The target is a DUF397 domain-containing protein from an unclassified Nocardia.

Target sequence: MSAPDLPRIRGWFKSSWSSETQTCVEVRLGDEVVTVRDSKFIGSAEYQPVVSVAAGQWPALLELAGRRVSGEVADSVAIAVGDDGGAVISGQGVSLVYDRGEWDAFVKGVVAGEFAFG

Starting minibinder sequence: QQQQQQRQQQAKKLLDDIYNLQYYMNQQKKQFIKRFKKIKGGKGGLSPKILKKILKSFKNQMKQYRKQIKEHKKKLAKLLQ

Predicted structure:
């Protein structure tokens, strides 16, 4: 293999800065839609809430996250960063709540380019 | 015999789903309240309108969990005769 395979629509992945036992932000990169979920959810996948971000808007969301600032993309998905370093990602009637450690690991992955389209 | 085992498996799945949904919902309420206070009093950049959208989205999510829990309990009641 002359080059590594790029991420595809193969499944959910998390920041390399998250430990194996740490609950975390999980992301699935799709051709048209990126989906985000919370690994803290336990139960049947059909009930697990996800926030959807249009693929064209994903870079803008990553820029907000990487800068550790609150904001909204396309009047549809928001990141709100709290003073304690935790955050909420909100969209489509869903709010995903992350603590400081979960958000820190995600942001480190963002800065490292781990969640960008390839 | 097989019907009884299948019914027991279905009931267990419904009970597990109800428990997991209730657990997750309660934990998210606690975490959201904590985060929302920190978002509201903290760093700038979000308007009151966006904060209302975030709160409305969270309330809608909790409503959907309650609806799912109610439906699972109804299915469980039918299985238990």
């Amino acid at each position: 293999m002359s080059a590594p395979d790029l991420p595809r629509i193969r499944g959910w992945f998390k920041s390399s800065w998250s430990s194996e036992t740490q609950t975390c932000v999980e992301v699935r990169l799709g051709d048209e839609v990126v989906t985000v979920r919370d690994s803290k959810f336990i139960g049947s996948a059909e009930y697990q809430p996800v926030v959807s971000v249009a693929a064209g808007q994903w870079p803008a969301l990553l820029e907000l996250a990487g800068r550790r600032v609150s904001g909204e993309v396309a009047d549809s998905v928001a990141i709100a960063v709290g003073d304690d370093g935790g955050a909420v990602i909100s969209g489509q009637g869903v709010s995903l709540v992350y603590d400081r450690g979960e958000w820190d690991a995600f942001v480190k992955g963002v800065v490292a380019g781990e969640f960008a389209f390839g | 015999q097989q019907q009884q085992q299948q019914r027991q498996q279905q009931a267990k799945k419904l009970l597990d789903d109800i428990y997991n949904l209730q657990y997750y919902m309660n934990q998210q309420k606690k975490q959201f309240i904590k985060r929302f206070k920190k978002i509201k009093g903290g760093k700038g950049g979000l308007s009151p309108k966006i904060l209302k959208k975030i709160l409305k989205s969270f309330k809608n999510q909790m409503k959907q969990y309650r609806k799912q829990i109610k439906e699972h309990k109804k299915k469980l009641a039918k299985l238990l005769q």

All structures and outcomes here come from computed predictions, not from measurements of binding.

Q: How does the binder mutation Lys34Val, in helix 1, compare with the starting design?

A: It ranks about the same, so the starting design remains the incumbent, the best design so far. Lys34 has no stable contact with the target, and valine only grazes target Asp84. The position probably lies too far toward the edge of the interface for its charge to matter.

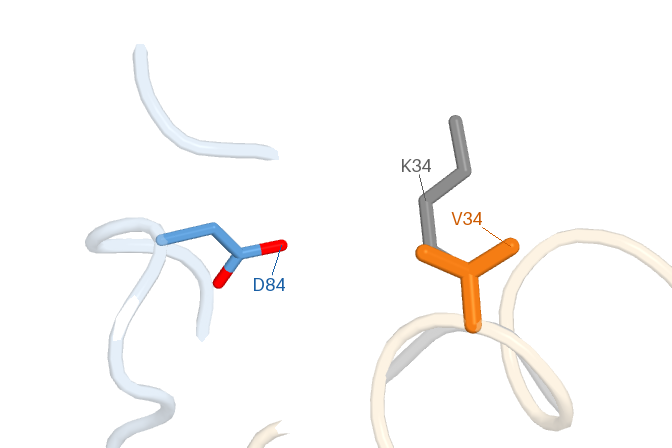
Lys34Val near target Asp84, with the old side chain in gray, the new one in orange and target residues in blue. Throughout, dashed lines are the polar contacts of just the one model drawn; the description keeps to bonds found in a majority of the models.

Q: What happens when Phe32Asn in helix 1 is paired with Ser57Arg in helix 2?

A: The variant ranks worse and is dropped. Asn32 still lies against target Val97, but offers it a polar amide in place of a hydrophobic ring. Ser57 hydrogen-bonds to target Ser90, whereas arginine bonds to the target backbone at Ser76 and Ser90. Binder Ile39 also loses contact with target Val88. Either mutation could be responsible, and the new hydrogen bonds do not rescue the pair.

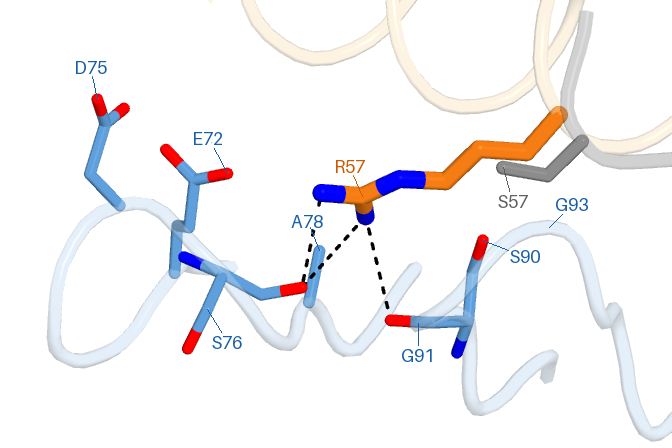
Ser57Arg with target Ser76, Ser90, Gly91 and Gly93.

Q: What is the effect of Lys34Gln?

A: The mutation is predicted to be harmless, and the incumbent stays. Neither lysine nor glutamine holds a lasting contact with the target, which agrees with the indifference to valine here.

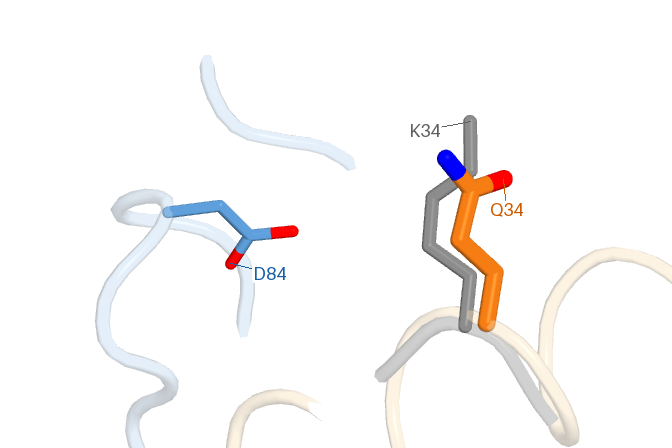
Lys34Gln shown with target Asp84.

Q: How does the binder fare with Gly44His, in the loop between its helices, and Phe58Ala, in helix 2?

A: Its ranking hardly moves, and neither mutation is kept. Gly44 has no regular partner, and histidine just brushes target Ser70. Phe58 rests against target Ser95 and hydrogen-bonds to it through its own backbone, while alanine keeps only a faint contact. The large ring seems dispensable, unless the two mutations offset each other.

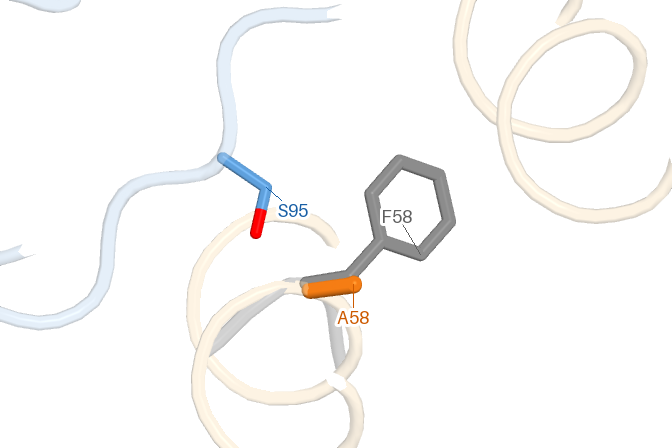
Phe58Ala beside target Ser95.

Q: What does Ser57Leu do on its own?

A: It makes a poorer predicted binder and is discarded. Leucine touches target Ser90, but gives up serine's hydrogen bond to it and the contact with target Gly93. Helix 1 contacts shift too: binder Gln28 gains target Val97, while binder Arg35 loses target Val88. A plausible reading is that a bulky hydrocarbon is ill suited to a spot bordered by a hydroxyl and polar backbone groups.

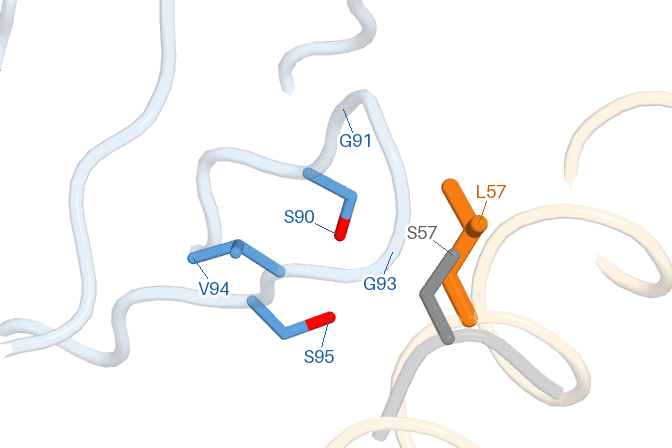
Ser57Leu with target Ser90, Gly93 and Ser95.

Q: Where does a variant with Lys38Tyr in helix 1 and Gln61His in helix 2 rank?

A: About level with the incumbent, which is retained. Tyr38 repeats lysine's contacts with target Gly82 and Asp84 and its main-chain hydrogen bond with target Asp83. His61 keeps glutamine's contacts with target Val94 and Ser95, adding target Pro49 and a main-chain bond with target Gly93. Losses elsewhere, including the bond from binder Ile54 to target Ser95, may cancel these gains.

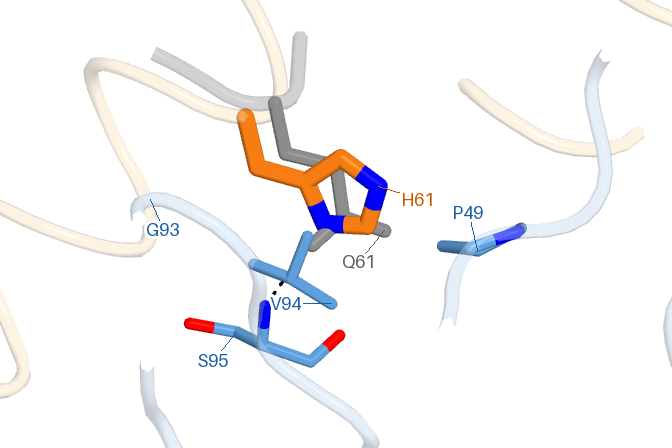
Gln61His among target Pro49, Gly93, Val94 and Ser95.

Q: What follows from Lys13Arg, early in helix 1?

A: The change is predicted to be neutral and is not adopted. Lys13 hydrogen-bonds to target Ser44, and arginine finds no lasting replacement. That bond appears to be worth little, as is common where water can satisfy both partners.

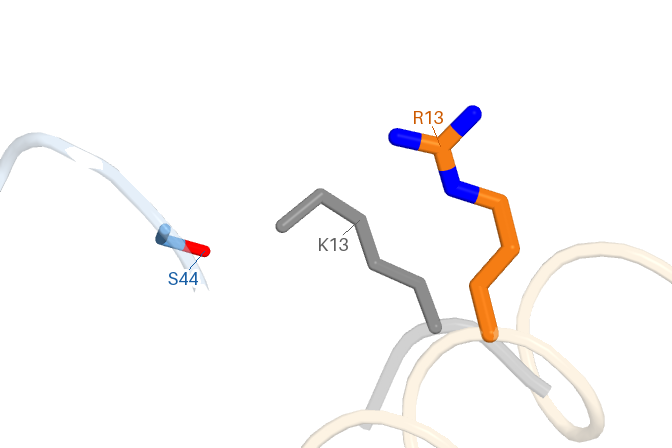
Lys13Arg shown with target Ser44.

Q: How do Asp17Trp in helix 1 and Ile54His in helix 2 perform together?

A: They rank much like the incumbent, which stays. Trp17 exchanges aspartate's hydrogen bond to target Ser44 for contact with target Gly43. Ile54 lies on target Ser90; histidine hydrogen-bonds to that serine and spreads over target Ala78, Ile79, Ala80 and Val88. Several helix 1 contacts disappear, however. Those losses, or the cost of burying a polar ring among hydrophobic groups, may absorb any benefit.

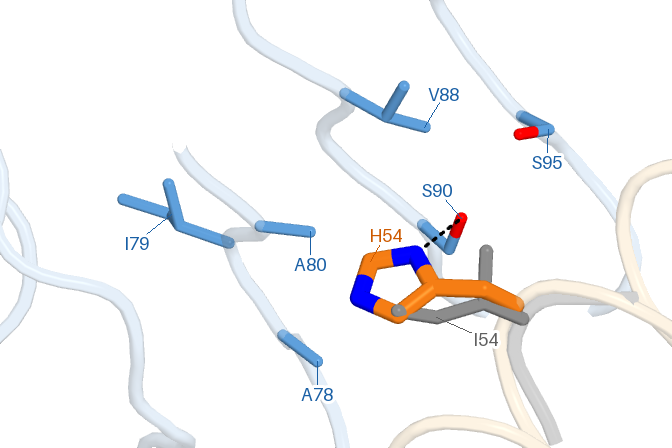
Ile54His with target Ala78, Ile79, Ala80, Val88 and Ser90.

Q: What comes of Gln31Arg in helix 1?

A: This variant ranks better and becomes the incumbent. Gln31 only skims target Lys40 and Val97, whereas the longer arginine settles against both. Binder Tyr24 also gains target Pro49, and binder Asn60 gains target Gly93. Arginine brings a positive charge close to that of target Lys40, which would normally be unfavorable, so the added packing presumably outweighs the repulsion.

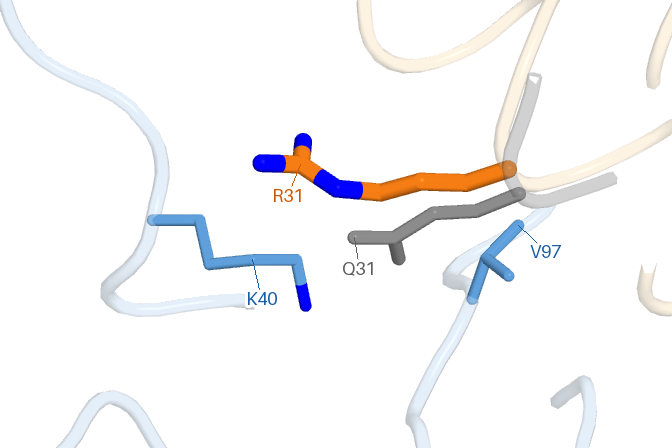
Gln31Arg beside target Lys40 and Val97.

Q: With Arg31 carried forward, how does Asn20Thr in helix 1 compare?

A: There is no appreciable change in rank, so Asn20 remains. Asparagine lies against Ile42 and Gly43 in a target loop, and the shorter threonine reaches only Gly43. Binder Asn60 also lets go of target Gly93, suggesting that neither lost contact is critical.

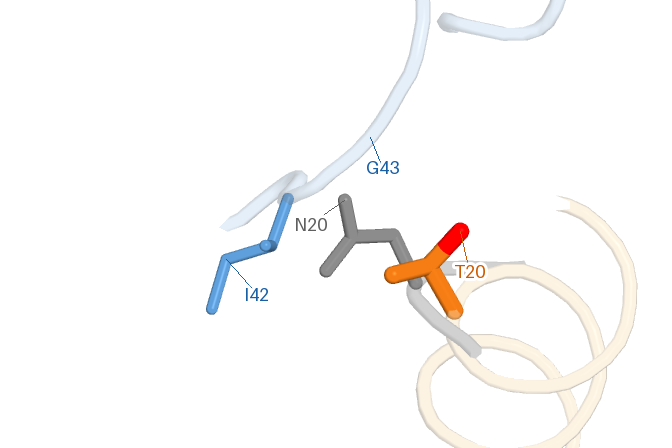
Asn20Thr next to target Ile42 and Gly43.

Q: What is the result of combining Phe32Ser and Arg35Asn in helix 1?

A: The pair is predicted to be very harmful and is rejected. Arg35 forms a salt bridge with target Asp84, lies across target Gly86, Ala87, Val88 and Val97, and hydrogen-bonds to the backbone of target Tyr98. Phe32 also covers target Val97. Their small polar replacements make only glancing contacts, and new salt bridges from binder Arg31 to target Asp99 and Glu102 do not compensate. Uncovering this hydrophobic patch is a likely cause, though the blame cannot be divided between the mutations.

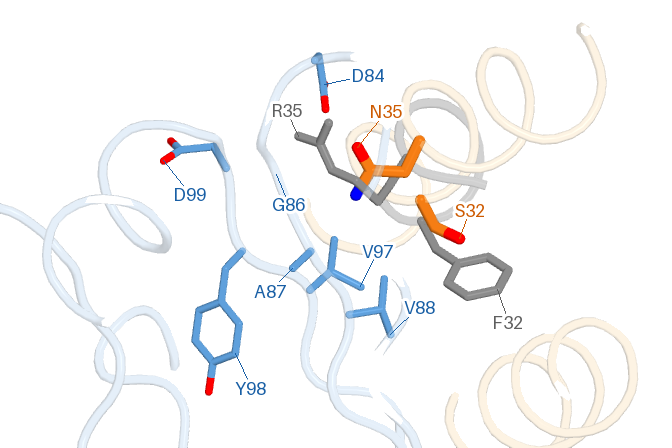
Arg35Asn and Phe32Ser with target Asp84, Val88, Val97 and Tyr98.

Q: How does Lys38Tyr behave as a single mutation?

A: It is predicted to be harmless, without displacing the incumbent. Tyrosine preserves the contact with target Asp84 and the main-chain bond with target Asp83, and adds target Gly82. A bond between backbones needs no particular side chain, which may explain why such different residues both fit.

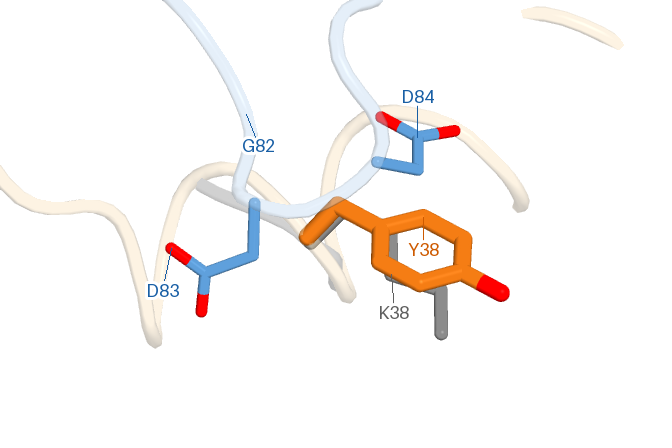
Lys38Tyr alongside target Gly82, Asp83 and Asp84.

Q: What do Leu21Ile in helix 1 and Ser57Gln in helix 2 do together?

A: They leave the ranking about where it is and are not kept. Either residue at binder position 21 rests on target Tyr47. In this incumbent Ser57 contacts only target Gly93; glutamine adds a hydrogen bond to that residue's backbone and reaches target Gly91. Set beside the leucine and arginine variants, this hints that neutral polarity matters more than small size at position 57.

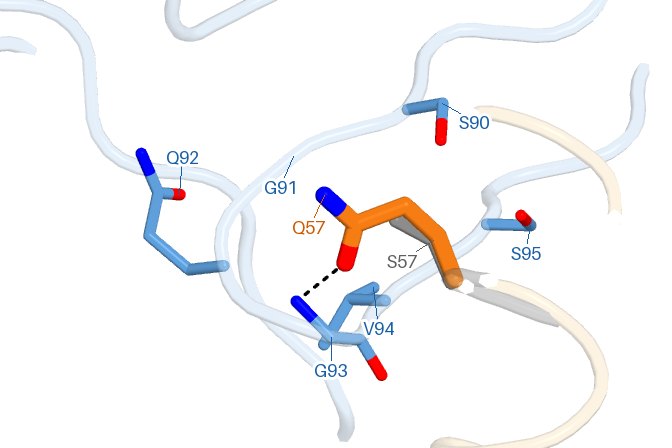
Ser57Gln near target Ser90, Gly91 and Gly93.

Q: How does the binder respond to two acidic mutations, Asn20Asp and Gly44Glu?

A: It ranks about the same, and the incumbent holds. Aspartate, similar in shape to asparagine, keeps the contacts with target Ile42 and Gly43. Glu44, like glycine, makes no persistent contact from the binder loop. Both positions seem to tolerate a negative charge.

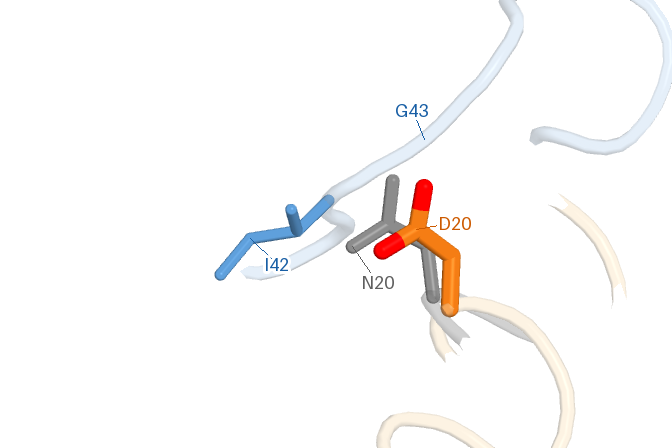
Asn20Asp beside target Ile42 and Gly43.

Q: What is predicted for Arg35Lys?

A: The mutation comes out as harmless, though Arg35 stays. Lysine retains the salt bridge with target Asp84 and the packing against target Gly86, Val88 and Val97, while losing target Ala87 and the bond to target Tyr98. The position therefore seems to call for a long chain with a positive tip, which either residue supplies.

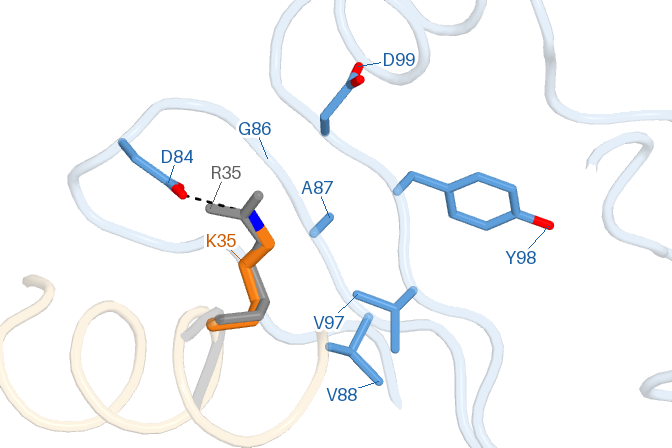
Arg35Lys with target Asp84, Gly86, Val88 and Val97.

Q: How does Lys53Gln in helix 2 measure up?

A: It ranks alongside the incumbent and is not carried forward. Lys53 forms salt bridges with target Glu72 and Asp75, which glutamine trades for a hydrogen bond to the backbone of target Ser76. The bridges apparently bring little net advantage, perhaps because charged groups must shed water to pair.

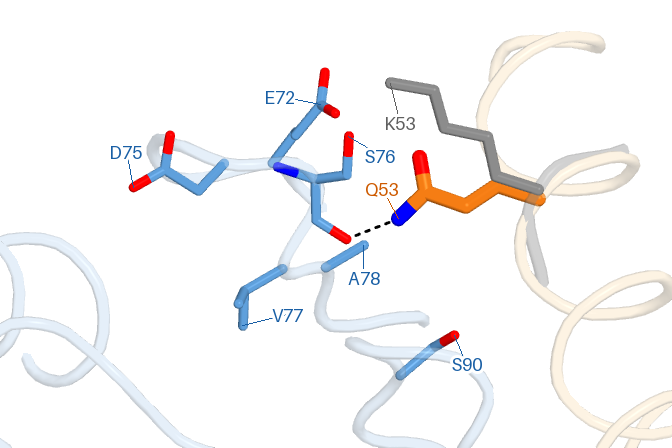
Lys53Gln with target Glu72, Asp75 and Ser76.

Q: What about Lys53Phe at the same position?

A: The variant is a better predicted binder and takes over as incumbent. In place of lysine's salt bridges, the ring lies across target Ser76, Val77, Ala78, Ser90 and Gly91. Binder Lys49 now pairs with target Glu72, and binder Ile50 and Ile54 gain target Gly71 and Ala80, respectively. Since removing the charge with glutamine is neutral, the gain probably comes from covering these small strand residues with a broad hydrophobic face.

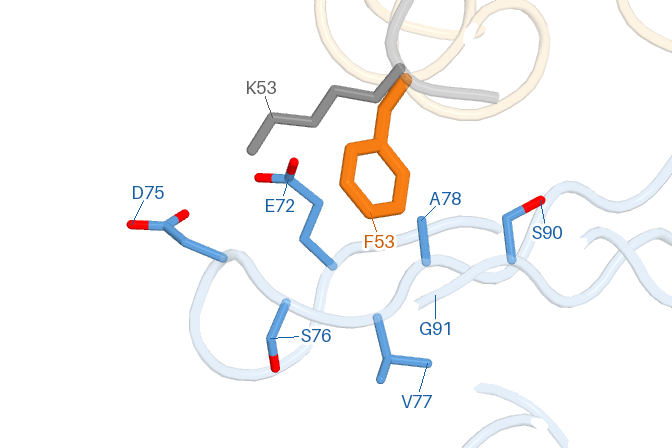
Lys53Phe with target Ser76, Val77, Ala78, Ser90 and Gly91.

Q: With Arg31 and Phe53 in place, what is the effect of the loop mutations Gly42Ser and Leu46Val?

A: Together they are predicted to be helpful, and both are kept. Gly42 scarcely meets target Asp83, whereas serine sits against it and hydrogen-bonds to its backbone, although binder Lys38 loses its own bond there. Val46 keeps leucine's contact with target Ser70 but not with target Ala80. Binder Ile50 gains target Ser70, and binder Ile54 gains target Ser90. The new bond or a closer fit of helix 2 could explain the gain, but neither mutation is tested alone.

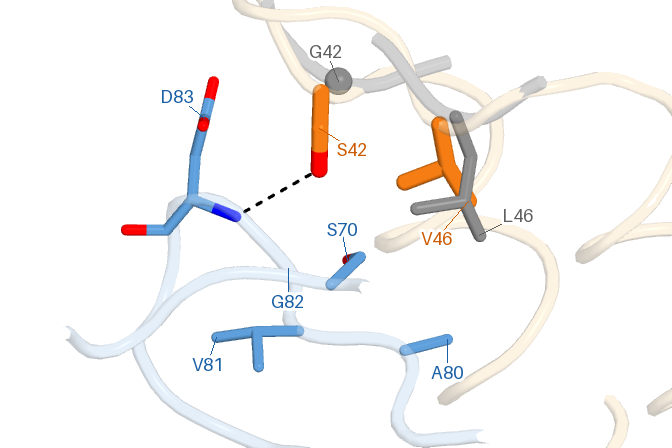
Leu46Val and Gly42Ser with target Ser70, Ala80 and Asp83.

The best design overall carries Gln31Arg, Gly42Ser, Leu46Val and Lys53Phe. It ranks far better than the start, and its interface is predicted with confidence.

Final sequence: QQQQQQRQQQAKKLLDDIYNLQYYMNQQKKRFIKRFKKIKGSKGGVSPKILKFILKSFKNQMKQYRKQIKEHKKKLAKLLQ

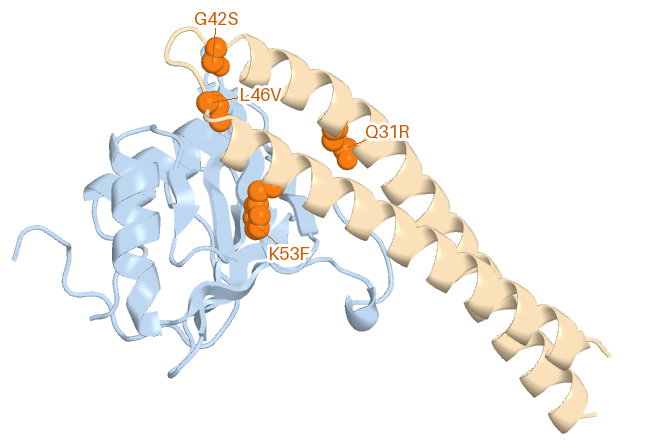
The whole final complex, with the target in pale blue, the binder in pale orange and side chains that differ from the start as orange spheres.

For this target, the predictions favor a binder that covers the small and hydrophobic residues of its strands. In helix 2, that means an aromatic ring at position 53 over target Val77 and Ala78, with Ile50 and Ile54 against target Ala80. In helix 1, it means Phe32 on target Val97, arginine at 31 reaching target Lys40, and arginine or lysine at 35 to cross target Val88 and pair with target Asp84. In the binder loop, Ser42 and Val46 are favored as a pair, meeting target Asp83 and Ser70.

Binder position 57 appears best left polar and uncharged. The changes to avoid are leucine there, Ser57Arg combined with Phe32Asn, and above all small polar residues at both 32 and 35. The substitutions tried at binder positions 13, 20, 34, 38 and 44 make little predicted difference, and extra hydrogen bonds or salt bridges are no guarantee of a better ranking.